The target is the HicB-like antitoxin of toxin-antitoxin system domain-containing protein from Companilactobacillus.

Target sequence: MKKRLIVYPAIFDDTANKPGVYSVTFPDVPDALTYGNSLAEALERAPETLGLSLYELEKLPTPSDLNQLRTSNPNSTVNLVSVDLEHIKSQAKIKNTIH

Starting nanobody, numbered sequentially along the chain: EVQLVESGGGLVQPGGSLRLSCAASGFTFSIGIMAWYRQAPGKGRELVAGIAPNGNAAYADSVKGRFTISRDNAKNTLYLQMNSLRPEDTAVYYCAADTEGGSTAARLDHWGQGTLVTVSS

Co-folded model of the target and the binder:
Amino acid sequence: MKKRLIVYPAIFDDTANKPGVYSVTFPDVPDALTYGNSLAEALERAPETLGLSLYELEKLPTPSDLNQLRTSNPNSTVNLVSVDLEHIKSQAKIKNTIH
Amino acid sequence: EVQLVESGGGLVQPGGSLRLSCAASGFTFSIGIMAWYRQAPGKGRELVAGIAPNGNAAYADSVKGRFTISRDNAKNTLYLQMNSLRPEDTAVYYCAADTEGGSTAARLDHWGQGTLVTVSS
């Protein structure tokens, strides 16, 4: 029942790929990388990717400023992504046990 | 047994180019994200580039426009073309794979032994 919600900005970029095929990176979380074959799929995958990179960290990185990132990445979509780290932690334990 | 074997590292002058290869075996190469990480002396390991099974690529800001990741699923080989090399690119470069077929680099579960790239004048 307890939640641990966190929010970080993500960069959604299709300029290195076919239009409409997105990479997702997090400037504050270098190990958080995923992709989507549409913006919708990329948005769907981004929270789990973020959470998997962070859920074991004792000290979380400071989030970058959204407006600064938008200014620095004018050809990308830059949006906030939230995730519940307690949900990610519980899902990670289930997968390791089922192994 | 999963194996990832990097090659192609060496000594190169600033502005030069190298092409790294990673030969993969022991898993279905085409199902997961693969990536290149690097670790400079005394520093933590950092993501350089990642590539999805469909060829969708992502890059660290520090290498965008200079490095190109690619994969050849028929040869089970991952590549990193590195152009315009700088002394700051000096590091051991590691190939890594998600052998479980996930959609995130946070689940890379196998790593190679690394290949050294030295960029020095």
């Amino acid at each position: 029942m307890k939640k641990r919600l966190i929010v970080y900005p993500a960069i959604f970029d299709d300029t290195a790929n076919k239009p409409g095929v997105y990479s997702v990176t997090f400037p504050d979380v270098p190990d958080a990388l995923t992709y989507g074959n549409s913006l919708a799929e990329a948005l769907e995958r981004a929270p789990e990717t973020l959470g998997l990179s962070l859920y074991e960290l004792e000290k979380l990185p400071t989030p970058s400023d959204l407006n600064q990132l938008r200014t620095s990445n004018p050809n990308s979509t830059v949006n906030l992504v939230s995730v519940d780290l307690e949900h990610i932690k519980s899902q990670a334990k289930i997968k390791n046990t089922i192994h | 047994e999963v194996q990832l074997v990097e090659s192609g590292g060496g000594l190169v002058q600033p502005g030069g180019s190298l092409r790294l290869s990673c030969a993969a075996s022991g898993f279905t190469f085409s199902i997961g994200i693969m990536a290149w990480y690097r670790q400079a002396p005394g520093k933590g390991r950092e993501l350089v580039a990642g590539i999805a099974p469909n060829g969708n690529a992502a890059y660290a800001d520090s290498v965008k426009g200079r490095f190109t990741i690619s994969r050849d699923n028929a040869k089970n080989t991952l590549y990193l073309q590195m152009n315009s090399l700088r002394p700051e690119d000096t590091a051991v470069y590691y190939c890594a794979a998600d052998t479980e077929g996930g959609s995130t680099a946070a689940r890379l579960d196998h790593w190679g032994q690394g290949t050294l790239v030295t960029v020095s004048s």

Every structure and binding outcome here was predicted by computation, not measured.

The first mutant carried G50→L in the nanobody's CDR2, and the predicted effect was negative. G50 had only grazed target L33, and with leucine there the nanobody had no reliable placement on the target. Glycine has no side chain, so this spot may have lacked room for one.

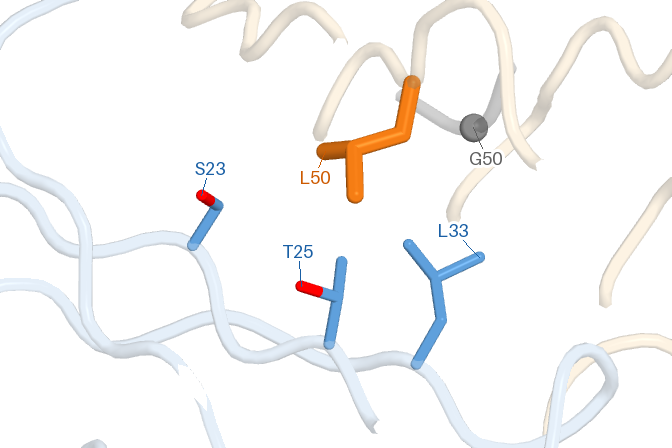
G50→L beside target S23, T25 and L33, with the old residue in gray, the new one in orange and the target's residues in blue. Each close-up shows one of several predicted models, with close polar atoms joined by dashes; only those that persist from model to model count as bonds in the text.

Making A52→D and A58→D together in CDR2 left predicted binding essentially unchanged. D52 rested against target Y35 as the alanine had. D58 gave up target L33 for contact with target Y35 and a hydrogen bond to target S23, but it also sat near the like charge of target D13. The nanobody shifted, and its N54 and S103 lost hydrogen bonds. The gains and costs may have cancelled, and the starting design remained the parent sequence.

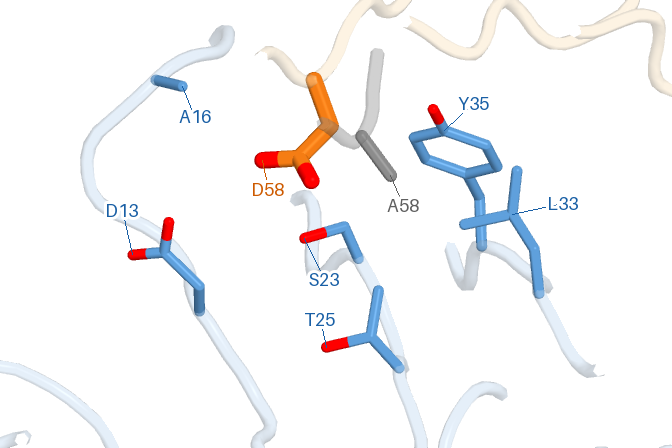
A58→D with target D13, S23, L33 and Y35.

I33→L, in CDR1, was predicted to be harmless. The side chain moved from target Y35 to target L33, trading one hydrophobic partner for another, while binder Y37 and N54 lost hydrogen bonds. With no net benefit, the change was not kept.

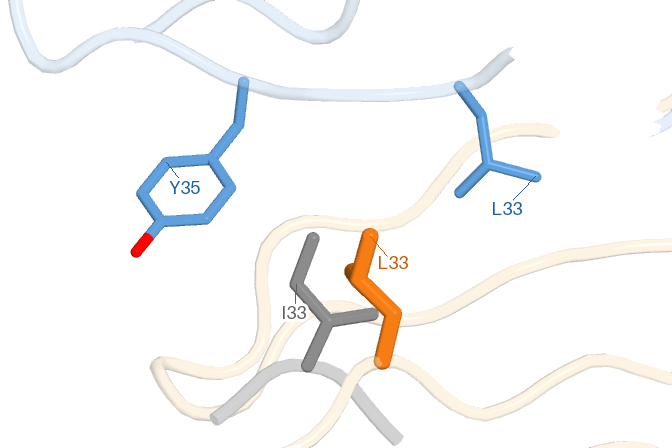
Binder I33→L next to target L33 and Y35.

In CDR3, S103→T had a neutral predicted effect. Threonine preserved the hydrogen bond to target T34 and the contact with target R45, though it no longer leaned on target Y35. That bond came from the binder's backbone, which may be why a similar side chain was tolerated. The parent sequence kept its serine.

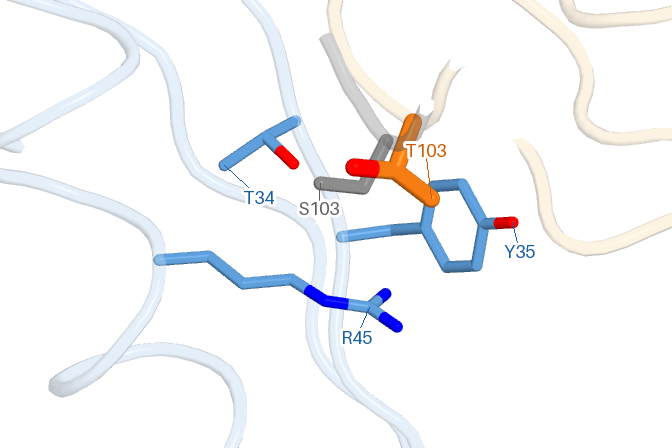
S103→T with target T34, Y35 and R45.

D98→R, also in CDR3, gave a predicted gain. Neither residue made a lasting contact with the target, so any benefit was presumably indirect. The nanobody settled differently: its I33 reached target L33, and its Y37 exchanged a hydrogen bond with target D31 for one with the backbone of target P30. Binder N54 and A58 lost their contacts with target N37 and L33, respectively. Replacing a negative charge with a positive one may have suited a target surface bearing D31 and E56, or it may have reshaped the loop. This mutant became the parent sequence.

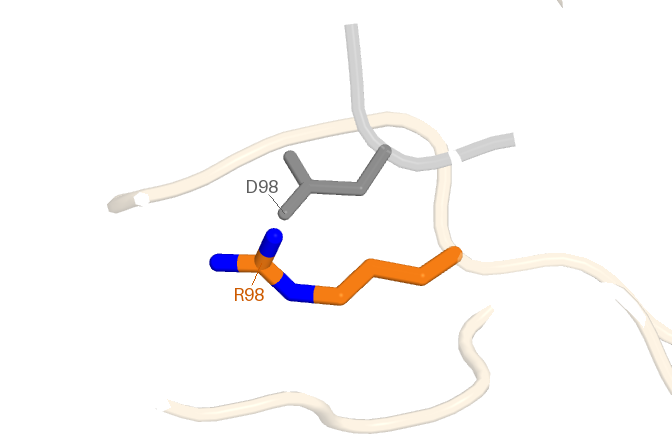
D98→R, with no target residue near enough to be drawn.

The CDR3 change R107→G was expected to reduce affinity sharply. In the parent sequence, R107 formed salt bridges with target D31 and E56 and lay against target L52. Arginine suits such a patch, offering a charged tip to the acids and a long hydrocarbon stem to the leucine. Glycine offers neither, and the mutant yielded no convincing complex.

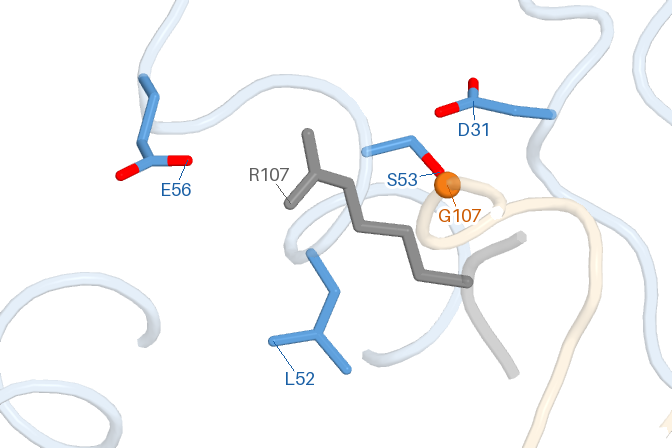
R107→G laid onto the parent sequence's pose, with target D31, L52, S53 and E56.

Pairing A106→G with R107→G produced a predicted loss. A106 had only brushed target D31, L33 and T49, and the double mutant could not be placed with confidence. The missing arginine was probably explanation enough, although adjacent glycines may also have loosened CDR3.

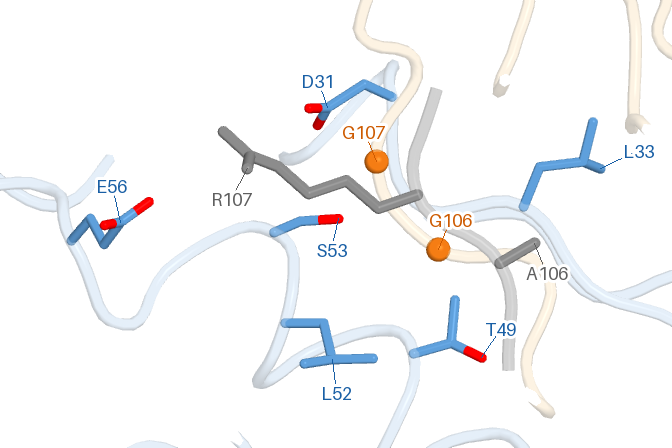
A106→G and R107→G with target D31, L33, T49, L52 and E56.

With A106→H alone, predicted binding was reduced. The alanine's light contacts with target D31, L33 and T49 gave way to an uncertain binding arrangement. A residue that touches little can still sit in a tight space, and the histidine ring may have been too large for this one.

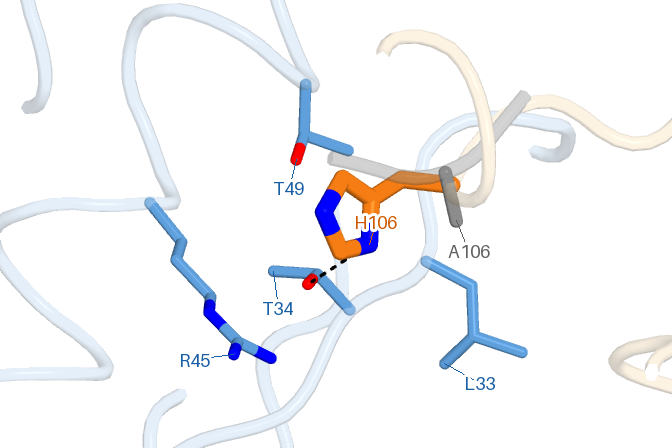
A106→H among target L33, T34, R45 and T49.

The next mutant combined Y59→S in CDR2 with A105→F in CDR3, and was predicted to be harmful. Y59 had rested on target A16 and A105 on target E48, and no dependable complex emerged once they were replaced. Removing an aromatic contact or forcing a bulky ring into CDR3 could each have been responsible.

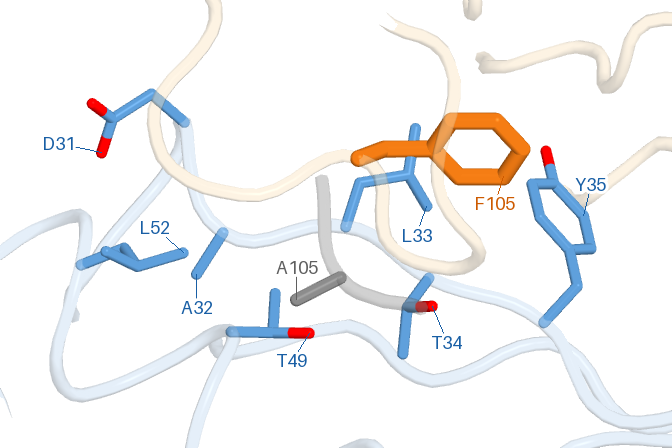
A105→F laid onto the parent sequence's pose, with target L33, T34, Y35, T49 and L52.

Predicted binding was about the same after T104→Q in CDR3. The threonine had been just within reach of target T34, R45 and E48, whereas glutamine hydrogen-bonded to target R45 and, through its backbone, to target T34. Binder R107 meanwhile slipped off target L52, perhaps offsetting the new bonds. The change was not carried forward.

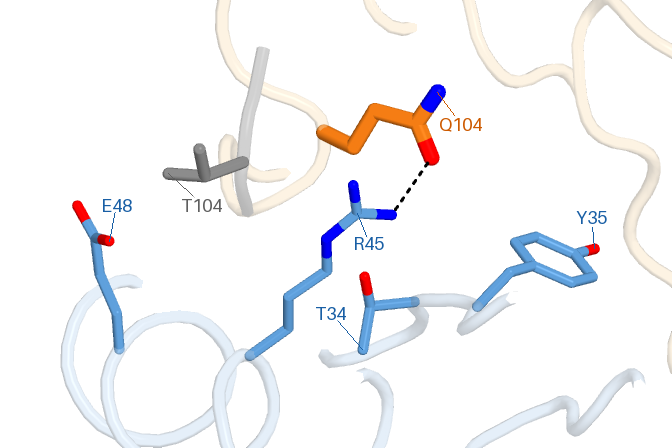
T104→Q with target T34, Y35, R45 and E48.

Back in CDR2, G50→V had a strongly negative predicted effect. In this parent sequence, the backbone of G50 hydrogen-bonded to target Y35, and with valine the nanobody found no clear seat on the target. Leucine had also fared badly here, suggesting that the position needed glycine's small size or its backbone freedom.

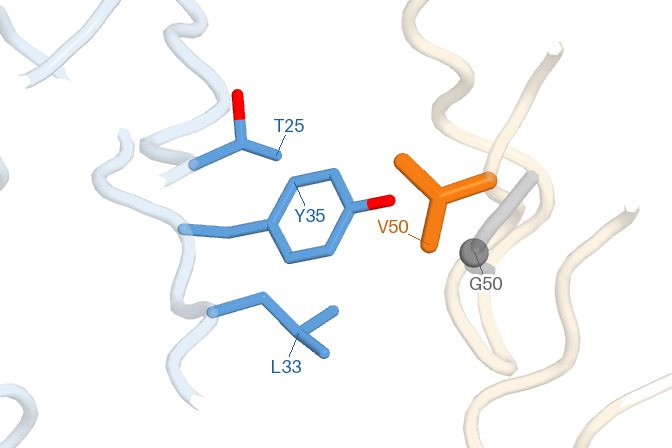
G50→V beside target T25, L33 and Y35.

A52→V together with A106→K brought a large predicted loss. A52 had sat against target Y35, and A106 had skimmed target D31, L33 and T49, but the mutant's position was too uncertain to assign contacts. Lysine may have crowded position 106, as suspected for histidine, though the valine's share of the loss could not be separated out.

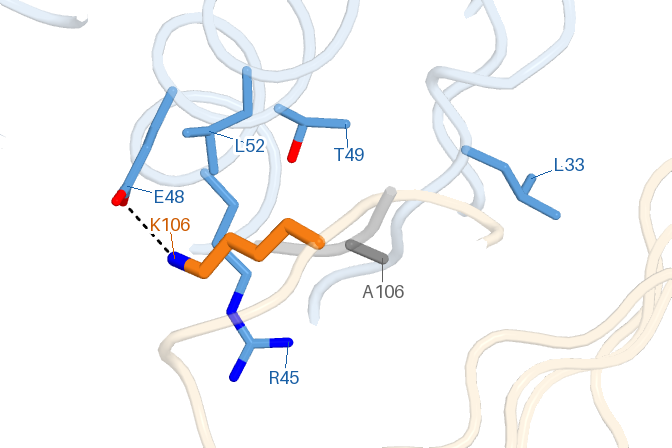
A106→K with target L33, R45, E48, T49 and L52.

The CDR2 pair A52→I and N56→W was expected to reduce affinity. Both original residues touched target Y35, and N56 also met target N17 and V21. No trustworthy complex was found for the mutant. Isoleucine, like valine, branches close to the backbone and may have fitted poorly at 52, or tryptophan may have overfilled the space at 56.

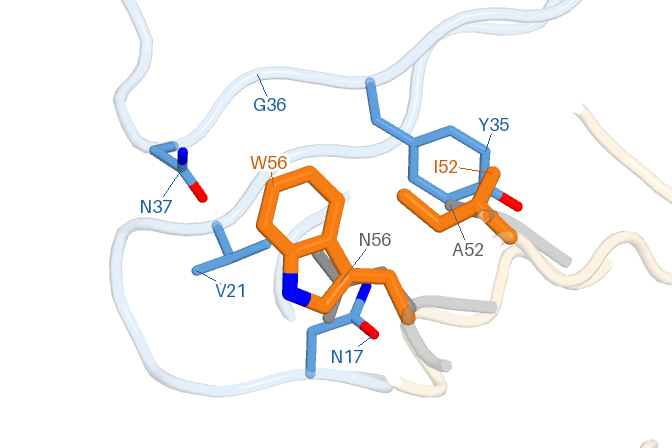
A52→I and N56→W with target N17, V21, Y35 and N37.

With I31→D in CDR1 and A52→W in CDR2, predicted binding was greatly improved. Where alanine had reached only target Y35, tryptophan spread across target L33, T34 and Y35. Binder N54 gained a hydrogen bond to target Y35, and framework D61 came against target N73. In exchange, binder I33, N56 and A105 let go of target L33, V21 and E48, respectively.

Binder position 31 made no persistent target contact before or after. The broad, flat tryptophan ring, well suited to covering a leucine and a tyrosine, was therefore the likelier source of the gain, but neither change was tried alone. Both joined D98→R in the new parent sequence.

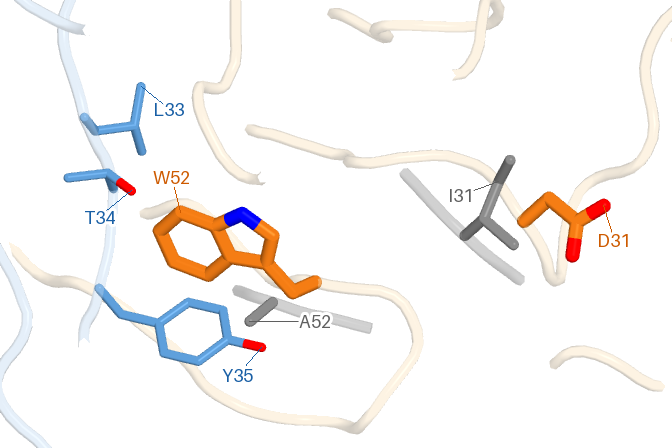
Binder I31→D and A52→W with target L33, T34 and Y35.

Y59→H in CDR2 plus L108→H in CDR3 was predicted to be very harmful. Y59 had lain against target A16, while histidine made only glancing contact with target T25. The framework loosened too, with binder Y37 leaving target P30 and binder D61 leaving target N73. Position 108 had no stable contact with the target in either form. Tyrosine may have helped seat this face of the nanobody, although an indirect effect of H108 on CDR3 was also possible.

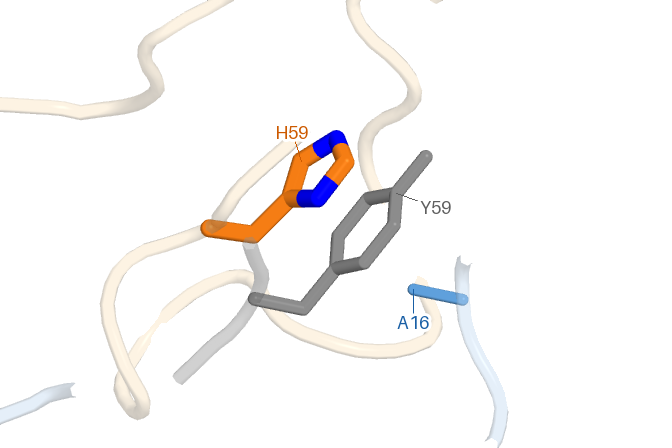
Y59→H near target A16.

For A57→G in CDR2, the predicted effect was negative. Both residues made the same backbone hydrogen bond to target N17, so the contacts did not explain the result. Glycine may simply have made the loop more flexible.

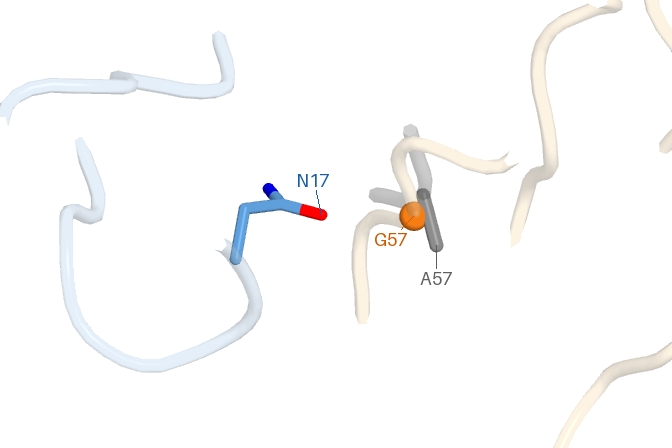
A57→G next to target N17.

W52→L was expected to reduce affinity substantially. Tryptophan had covered target L33, T34 and Y35, whereas leucine left the nanobody without a well-defined binding position. Since binder D31 was still present, this single change showed that the tryptophan mattered to the prediction. Hydrophobicity alone was apparently no substitute for a wide, flat ring.

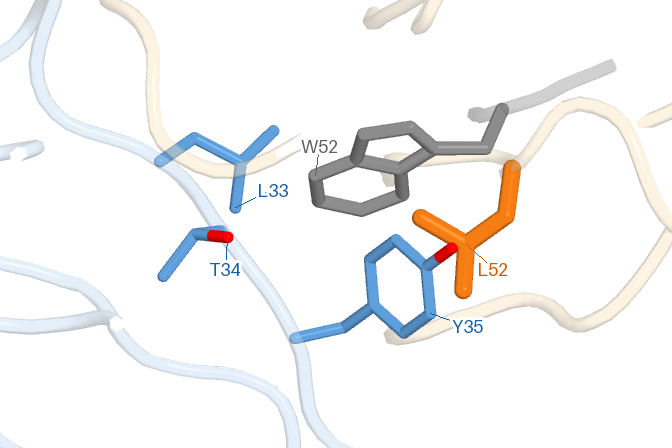
W52→L with target L33, T34 and Y35.

Combining W52→F with N56→L gave a predicted loss. Phenylalanine still spanned target L33, T34 and Y35, and L56 kept the asparagine's contacts with target N17 and Y35 while adding target V21. The contacts thus offered no clear reason for the loss. The smaller ring may have covered the patch less fully, or position 56 may have preferred a polar side chain. The parent sequence stayed as it was.

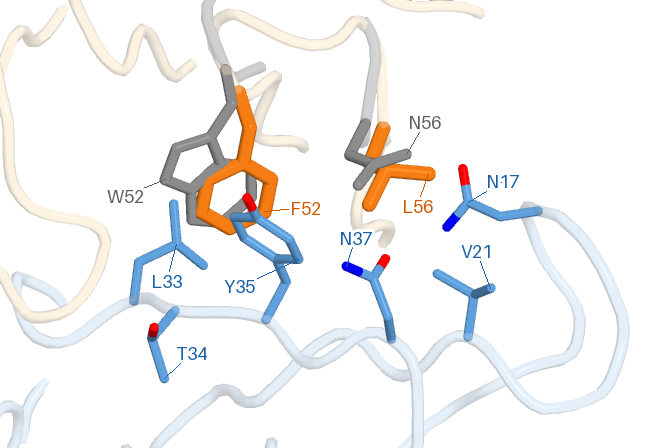
W52→F and N56→L with target N17, V21, L33, T34 and Y35.

The best design overall carried I31→D, A52→W and D98→R. Its predicted binding was greatly improved over the start, and its interface was modelled with moderate confidence.

Final sequence: EVQLVESGGGLVQPGGSLRLSCAASGFTFSDGIMAWYRQAPGKGRELVAGIWPNGNAAYADSVKGRFTISRDNAKNTLYLQMNSLRPEDTAVYYCAARTEGGSTAARLDHWGQGTLVTVSS

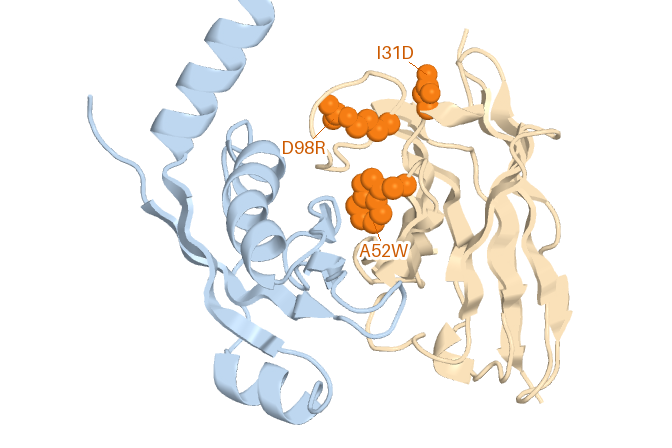
The whole final complex, with the target in pale blue, the binder in pale orange and the side chains that differ from the start as orange spheres.

Against this target, the predictions favored a binder that covers target L33, T34 and Y35 with both CDR2 and CDR3. In CDR2, that meant a large aromatic side chain at 52, with tryptophan the best of those tried. Around it, binder N54 and N56 met target Y35, the backbone of A57 bonded to target N17, and Y59 rested on target A16. In CDR3, it meant a polar residue at 104 beside target T34 and R45, small alanines at 105 and 106, the latter bonding backbone to backbone with target L33, and arginine at 107 to pair with target E56. Arginine was also favored over aspartate at binder position 98, despite making no steady contact. The framework extended the interface, with Y37 on target P30, L47 on target T25 and L33, and K64 in a salt bridge with target D13.

The predictions argued against adding bulk at binder G50 or A106, putting glycine at 57 or 107, and replacing W52 with leucine. Mutants that replaced binder N56, Y59 or A105 also lost predicted affinity, though always alongside another change, so the case for keeping those residues was less certain.